Designing a minibinder against the GldM N-terminal domain

The site on the gliding motility-associated protein GldM N-terminal domain-containing protein posed a problem of mixed chemistry. Its leucine, methionine and aromatic side chains lay among lysine, arginine and glutamate, so a binder had to cover a greasy surface while accommodating the charges around it. All structures described here were modeled, and every effect on binding is a prediction drawn from them, not a measurement.

Target sequence, possibly one domain of the protein: MKKLFFLFAIIATLTSCQKTKDDLAVDFIKKSLRLMNNAGEEATIVSYGPLVPAQLKFEETEKGMQLKDEIDKINKEVSEDLKFLKQWAGIANIETDLDKVQSKIKLAHQLEDSLQAESLHFTYDTSMVMKPVVIKRNEGGIQITDTAYYFFDKTVTQLKGIKGKKNGTYQYFDFKTTYQRLTAPK

Starting binder, 63 residues: SQESLISFLIRQLEELIKKDPENKPEYEGLIKVLRRIRASGKDASGDLRDILIRVAFSVAAVD

Predicted complex (target, then binder):
């Protein structure tokens, strides 16, 4: 009787005194968005997803985005070059120009292979947790509703980065890497 | 306006230096970046938003 009552009191005390990791994440996100709104952002939280283990793809990183953008640029150039050469086929000698297009195609394939290899060997801190947040915001006068992912250490004491949608594509902002880029000598 | 955002961010970073002196070098580094952007007069909306997000989380952490 006395031991059971004492144990119940200990359990009740512990549960009433602790914030969950989810509560900490929500508090962090709300405070952060409040400051951003004071700075002139127009962001409203629509809903929260569950706090889950972090998920990050190489293609979502700054390096992955740069590599993907390079591949896309080359493929666009190839498409435009082929369209141009089709117009002149039979009128001019296009052999040298066609060889240049083939070289671009080969380079794009090499970069695609590199992207795939980097994606297979990509590692990140898997002890991180992430919180999805559906946010209604204004971007260039247009109202947008999409999900942002807030990344924390496993104890939810530090923000590690944010994954957000920009021009239809998710991009991860690592605060350490972003700081190094911003403060690098110019 | 970009000028008013820069001024706001510098004020927030100066308060962070007082409240969180352990990270003073990081905050001073960001102030230098903001001053450089202001002096250049170039549109840096992307970089300013990145700084705003970083500052907002530091402010949320120090309460």
């Amino acid at each position: 009787m006395k031991k059971l009552f004492f144990l119940f009191a200990i359990i009740a005390t512990l549960t009433s005194c602790q914030k969950t990791k989810d509560d900490l994440a929500v508090d962090f996100i709300k405070k952060s968005l409040r400051l951003m709104n004071n700075a002139g952002e127009e962001a409203t939280i629509v809903s929260y997803g569950p706090l889950v283990p972090a998920q990050l793809k190489f293609e979502e990183t700054e390096k992955g985005m740069q590599l993907k953008d390079e591949i896309d640029k080359i493929n666009k150039e190839v498409s435009e070059d082929l369209k141009f050469l089709k117009q002149w086929a039979g009128i001019a000698n296009i052999e040298t120009d066609l060889d240049k297009v083939q070289s671009k195609i080969k380079l794009a394939h090499q970069l695609e292979d590199s992207l795939q290899a980097e994606s297979l060997h990509f590692t990140y801190d898997t002890s991180m947790v992430m919180k999805p947040v559906v946010i209604k915001r204004n971007e260039g006068g247009i109202q947008i509703t999409d999900t942002a992912y807030y990344f924390f250490d496993k104890t939810v004491t530090q923000l590690k980065g944010i994954k957000g949608k920009k021009n239809g594509t998710y991009q991860y902002f690592d605060f350490k890497t972003t700081y190094q880029r911003l403060t690098a000598p110019k | 306006s970009q000028e008013s955002l820069i001024s706001f961010l510098i004020r927030q970073l100066e308060e962070l230096i007082k409240k969180d002196p352990e990270n003073k070098p990081e905050y001073e580094g960001l102030i230098k970046v903001l001053r450089r952007i202001r002096a250049s007069g170039k549109d840096a909306s992307g970089d300013l938003r990145d700084i705003l997000i970083r500052v907002a989380f530091s402010v949320a952490a120090v309460d």

The binder began with three helices at the interface. Helix 1 met the target around Leu35 and Ala39, and helix 2 lay against Tyr179, Leu182 and Thr183. Helix 3 ran across the site, from target Glu41 and Arg181 past Met36 and Phe175 to Phe28. Each candidate made its changes to the working design, the best binder up to that point, and was compared with it.

Candidate 1. Gln12→Met with Arg36→Thr was predicted to be severely damaging. In helix 1, Gln12 had rested against target Leu35. In helix 2, Arg36 had hydrogen-bonded to the backbone of target Leu182 and lain against Lys186, despite their like charges. Threonine would lack that reach, but the candidate could not be placed reliably on the target, so neither change could be singled out.

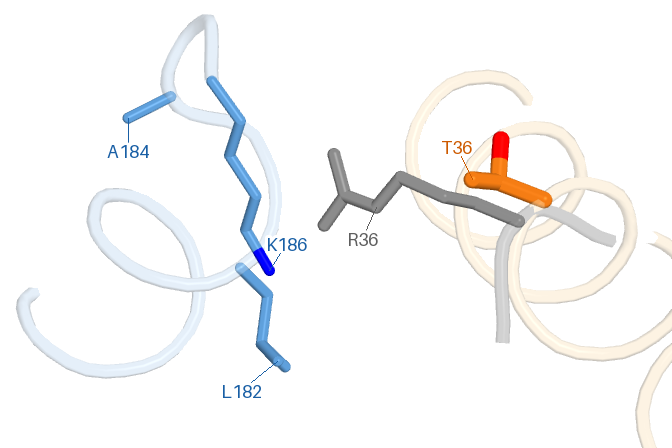
Arg36→Thr near target Leu182, Ala184 and Lys186, with the old side chain gray, the new one orange and target residues blue. Each close-up shows one of several predicted models, with close polar atoms joined by dashes; only those that persist from model to model count as bonds in the text.

Candidate 2. Gly29→Ala with Ser58→Met was predicted to improve binding. Gly29 in helix 2 had only grazed target Tyr179 and Thr183, whereas alanine sat against Thr183. In helix 3, Ser58 had lacked a consistent partner, and methionine reached target Phe175. Binder Asp63 also gained a backbone hydrogen bond with target Lys31. Both changes plausibly filled spare room with nonpolar, helix-favoring residues, and both entered the working design.

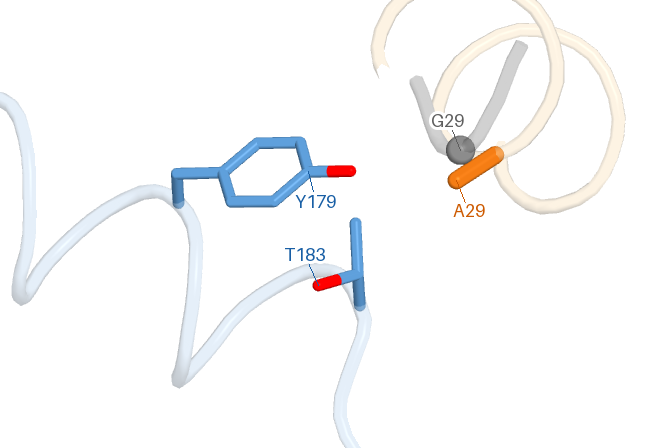
Gly29→Ala beside target Tyr179 and Thr183.

Candidate 3. With Asp50→Trp and Leu52→Tyr, both in helix 3, the binder was predicted to bind much more weakly. Tryptophan added target Phe175 to the aspartate's contacts with Phe173 and Thr178, but gave up the salt bridge to Arg181. Tyrosine kept the leucine's contacts with target Met36 and Ala39 and hydrogen-bonded to the Met36 backbone. Elsewhere, binder Glu26 lost its backbone hydrogen bond with target Tyr179. The lost charge pair or the added bulk may have outweighed the gains.

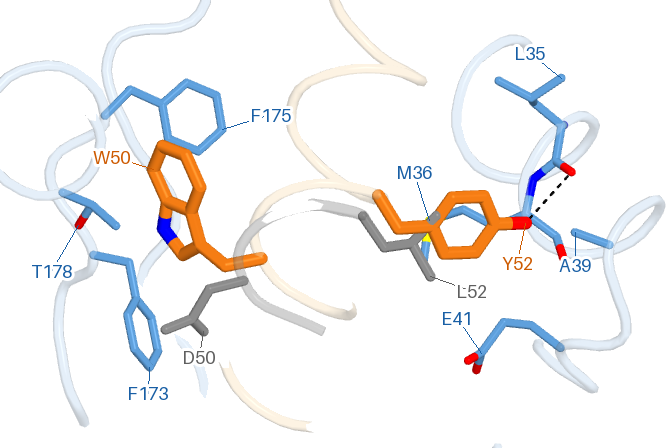
Asp50→Trp and Leu52→Tyr among target Met36, Ala39, Phe173, Phe175 and Thr178.

Candidate 4. Gln12→Thr with Phe57→Ala was predicted to be advantageous. Thr12 only brushed target Leu35, where glutamine had made firmer contact. Phe57 in helix 3 had touched target Leu159, Ile162 and Phe175, and alanine kept just Phe175. Meanwhile binder Ala56 reached target Met36, and Arg36 lay against target Lys186. Removing the ring may have let helix 3 settle better, although its effect was not separated from that of Thr12. Both changes were carried forward.

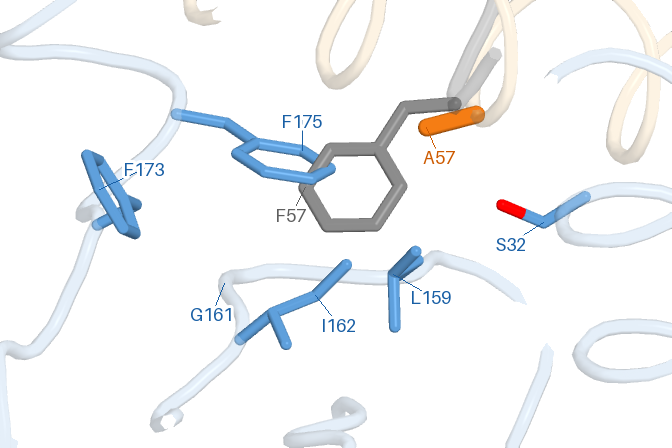
Phe57→Ala near target Leu159, Ile162, Phe173 and Phe175.

Candidate 5. The combination of Arg36→Trp and Ala60→Ser was far inferior by the score. Tryptophan found no lasting partner in place of the arginine's contact with target Lys186. Near the end of helix 3, Ala60 had nestled among target Phe28, Lys31 and Ser32, and serine lost Ser32. A hydroxyl may have suited this snug position less than a methyl group, and the loss of arginine may also have mattered.

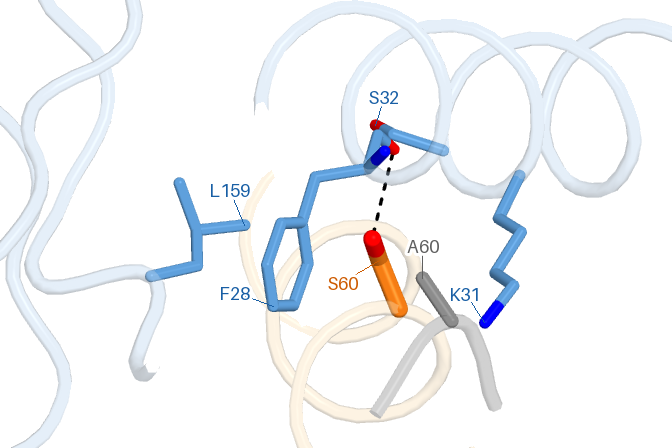
Ala60→Ser beside target Phe28, Lys31 and Ser32.

Candidate 6. Ile53→Asn and Ala57→Gln together were predicted to impair binding. Ile53 in helix 3 had lain between target Met36 and Phe175, which asparagine scarcely reached. Gln57 kept Phe175 and added target Leu159. Binder Arg54 and Met58 gained contact with target Tyr179, while Ala60 lost Ser32. A likely cost was placing polar amides on a greasy patch that offered them little hydrogen bonding.

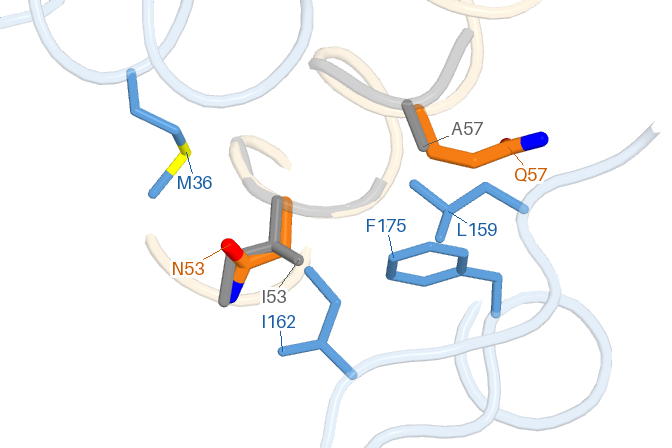
Ile53→Asn and Ala57→Gln with target Met36, Leu159, Ile162 and Phe175.

Candidate 7. A large loss of binding was predicted for Val33→Ile with Ala61→Leu. Ile33 in helix 2 added target Leu182 to the valine's contact with Thr183, and Leu61 in helix 3 engaged Phe28, which alanine had only skimmed. However, binder Glu26 lost its backbone hydrogen bond with target Tyr179, Ala29 left Thr183, and Arg36 no longer rested on Lys186. All of these lay on helix 2, suggesting that the extra bulk had displaced it.

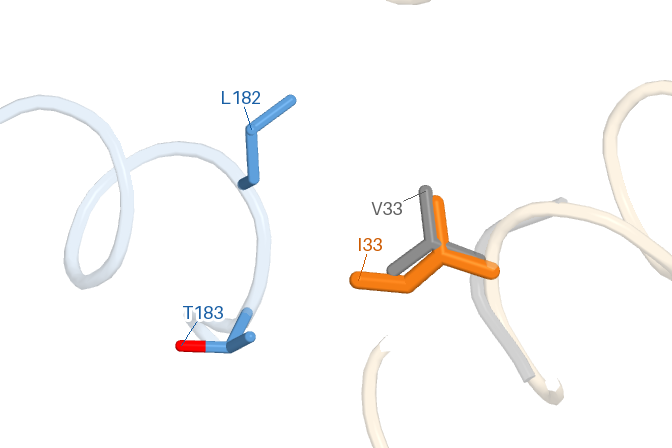
Val33→Ile beside target Leu182 and Thr183.

Candidate 8. Glu26→Ile with Val55→Tyr was predicted to impair binding sharply. Glu26 in helix 2 had lain against target Tyr179 and shared a backbone hydrogen bond with it, while Val55 in helix 3 had been at the fringe of target Leu35. The modeling gave no trustworthy arrangement of the complex. A branched residue at 26 or a large ring at 55 might have disturbed the fit, but no new contacts were available to show it.

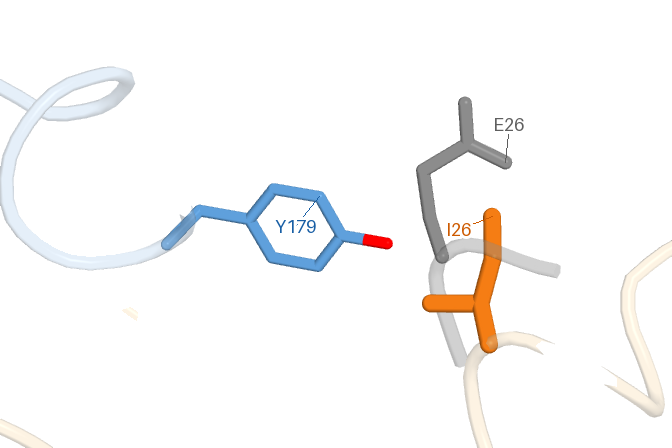
Glu26→Ile next to target Tyr179.

Candidate 9. Phe8→Ile with Leu52→Tyr was predicted to be strongly damaging. In helix 1, Phe8 had covered target Leu35, Asn38 and Ala39, and isoleucine retained only Ala39. Tyr52 again hydrogen-bonded to the backbone of target Met36 and traded Ala39 for Leu35. Binder Ile53 and Ala56 lost Met36, and Arg49 lost its salt bridge to target Glu41, although Asp63 gained one to target Arg34. Tyr52 had now appeared in two poor candidates, hinting at crowding, though it was never tested alone.

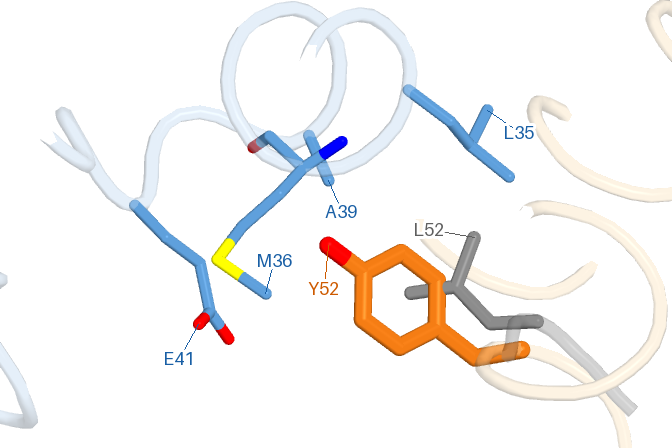
Leu52→Tyr among target Leu35, Met36, Ala39 and Glu41.

Candidate 10. Much weaker binding was predicted for Glu26→Trp with Ala61→Arg. Tryptophan touched target Phe175 and Tyr179, without the backbone hydrogen bond seen with glutamate. Arg61 met target Gln158 instead of Phe28. Binder Ala29 moved from target Thr183 to Tyr179, Ile53 lost Phe175, and Arg49 came near the like charge of Arg137. The binder appeared to have shifted, and a new salt bridge from Asp50 to target Lys166 evidently did not compensate.

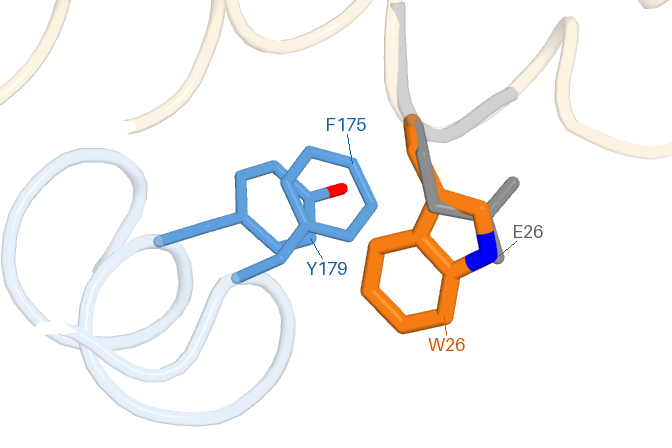
Glu26→Trp near target Phe175 and Tyr179, with the old binder superimposed on the new pose.

Candidate 11. Phe8→Leu with Arg36→Ile scored as greatly inferior. The changes removed the ring that had spanned target Leu35, Asn38 and Ala39 and the long side chain beside target Lys186. No dependable binding position emerged. Both positions had also been altered in earlier poor candidates, so either could have been responsible.

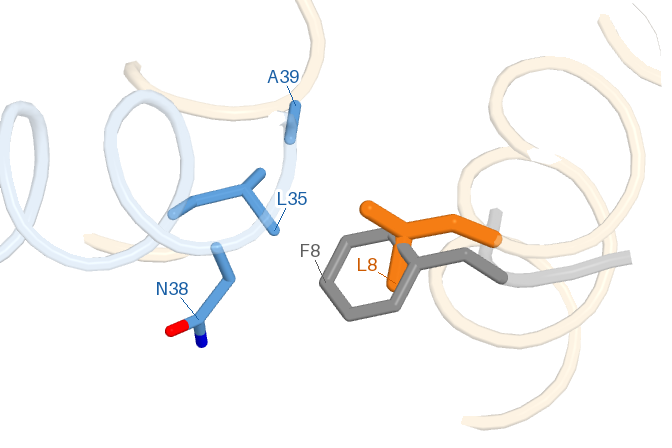
Phe8→Leu near target Leu35, Asn38 and Ala39.

Candidate 12. Carrying Arg49→Met and Val59→Gln, both in helix 3, the binder was predicted to bind more weakly. Arg49 had formed a salt bridge with target Glu41, whereas neutral methionine made only glancing contact with Glu41 and Met36. Gln59 still lay against target Leu35, as valine had. The lost salt bridge was the most visible cost, though a polar amide beside leucine could have contributed.

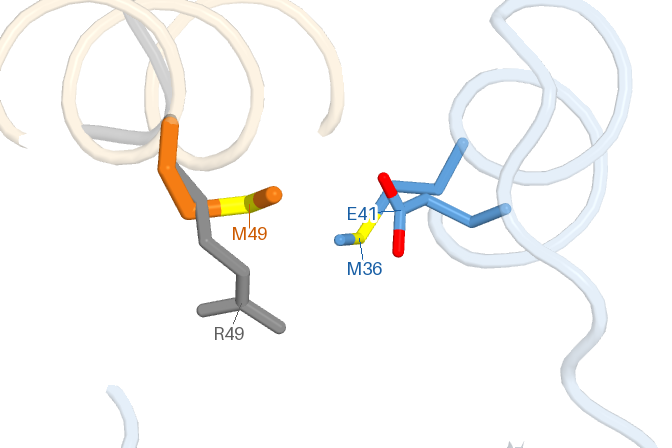
Arg49→Met near target Met36 and Glu41.

Candidate 13. Thr12→Asn with Arg54→Thr was predicted to bind more tightly. Position 12 stayed at the edge of target Leu35. In helix 3, Arg54 had leaned on target Phe175, while threonine lightly touched Phe173, Phe175, Thr178, Tyr179 and Leu182. Binder Leu30 gained target Thr183, Asp50 gained Leu182 and Met58 gained Tyr179. Removing a long, charged side chain from this largely nonpolar patch may have let its neighbors close in. The working design took up both changes.

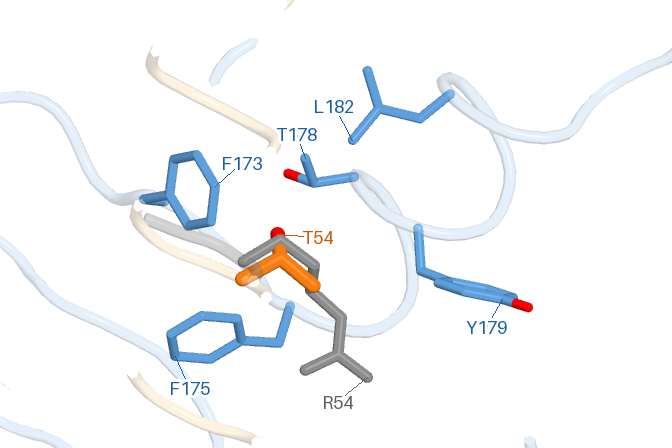
Arg54→Thr among target Phe173, Phe175, Thr178, Tyr179 and Leu182.

Candidate 14. Thr54→Ile with Ala61→Ile was predicted to be tolerated, with no clear gain or loss. Ile54 made fuller contact with target Phe173, Thr178 and Tyr179, but binder Asp50 lost Leu182. Ile61 touched target Phe28, as alanine did in the working design. Both positions seemed able to hold a branched nonpolar residue, and the working design was left unchanged.

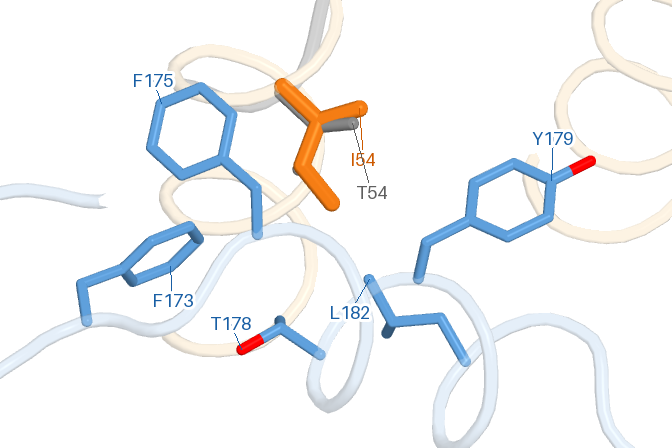
Thr54→Ile among target Phe173, Phe175, Thr178, Tyr179 and Leu182.

Candidate 15. Asp20→Gln with Glu22→Gln left predicted binding essentially unchanged. Both residues lay in the loop between helices 1 and 2 and had no persistent target contact before or after. Their negative charges apparently mattered little to the interface, and the changes were not kept.

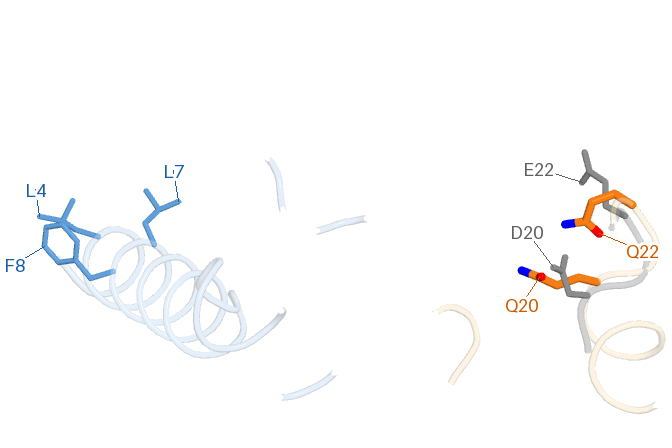
Asp20→Gln and Glu22→Gln, shown with target Leu4, Leu7 and Phe8.

Candidate 16. Asn23→Asp with Arg49→Lys was predicted to impair binding severely. Asn23, in the same loop, had made no regular target contact, while Arg49 had paired with target Glu41. The candidate's placement on the target was too uncertain to interpret. Lysine kept the positive charge but lacked arginine's reach and hydrogen-bonding geometry, and aspartate might have disturbed the loop. The contacts did not explain so large a loss.

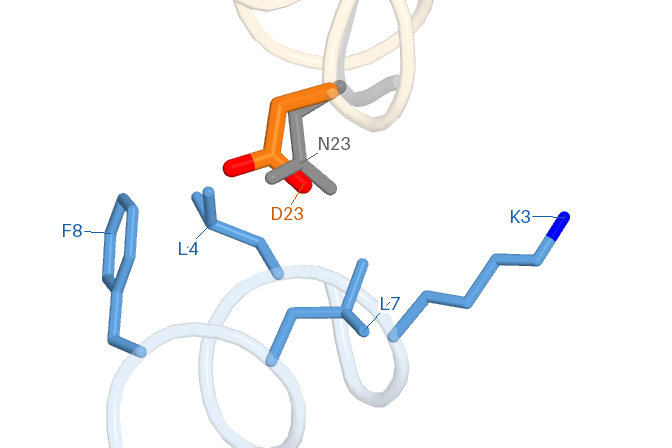
Asn23→Asp with target Lys3, Leu4, Leu7 and Phe8, the variant superimposed on the earlier design's pose.

Candidate 17. Leu5→Ile with Asp47→Val was predicted to be tolerated, scoring about level with the working design. Position 5 in helix 1 remained marginal to target Ala39. In helix 3, valine gave up the aspartate's salt bridge to target Arg181 and most of its contact with Leu182, which binder Leu30 now reached. That salt bridge seemed dispensable, perhaps because Asp50 also paired with Arg181. Neither change was adopted.

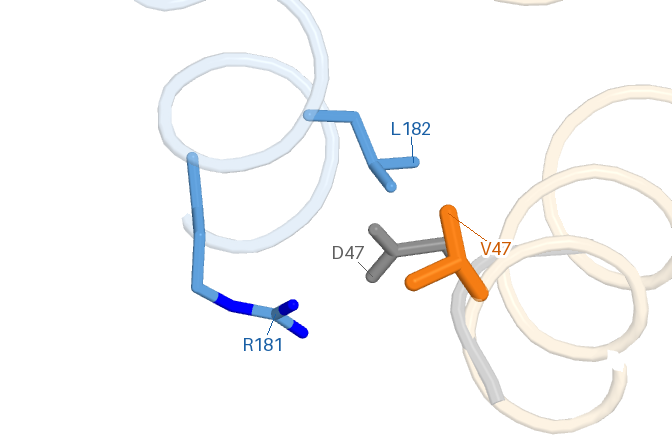
Asp47→Val beside target Arg181 and Leu182.

The best design overall was candidate 13, which differed from the start by Gln12→Asn, Gly29→Ala, Arg54→Thr, Phe57→Ala and Ser58→Met. It was far superior to the starting binder by the score, and its interface was modeled with confidence.

Final binder: SQESLISFLIRNLEELIKKDPENKPEYEALIKVLRRIRASGKDASGDLRDILITVAAMVAAVD

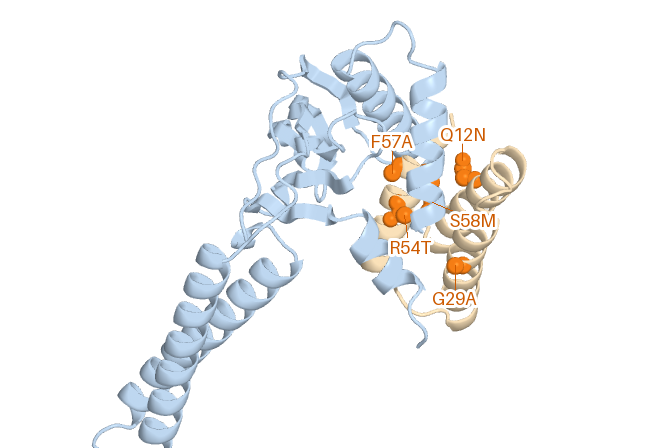
The final complex, with the target pale blue, the binder pale orange and side chains that differ from the start as orange spheres.

Because changes came in pairs, the preferences of individual positions remained inferences. The predictions favored a closely fitted, mostly nonpolar helix 3. Binder Leu52 and Ile53 covered target Met36, Ile51 met Leu182, Met58 met Tyr179, and Val59 met Leu35. Alanines at 56, 57 and 60 suited the close approach to target Met36, Phe175 and Phe28, respectively, and threonine or isoleucine served at 54. On the flanks, the predictions favored aromatic Phe8 over target Leu35 and Ala39, Glu26 at Tyr179, and compact nonpolar Ala29, Leu30 and Val33 along Thr183.

Among the other charged residues, they favored keeping Arg49 opposite target Glu41 and Asp50 opposite Arg181. Arg36 was not a steady contact in the final model, but every candidate that replaced it was predicted to fare much worse. Binder positions 5, 20, 22 and 47 appeared more forgiving. The predictions argued against polar residues at 53 and 60, large rings at 26, 50, 52 and 55, and extra bulk at 33, where a new local contact could come at the expense of the fit elsewhere.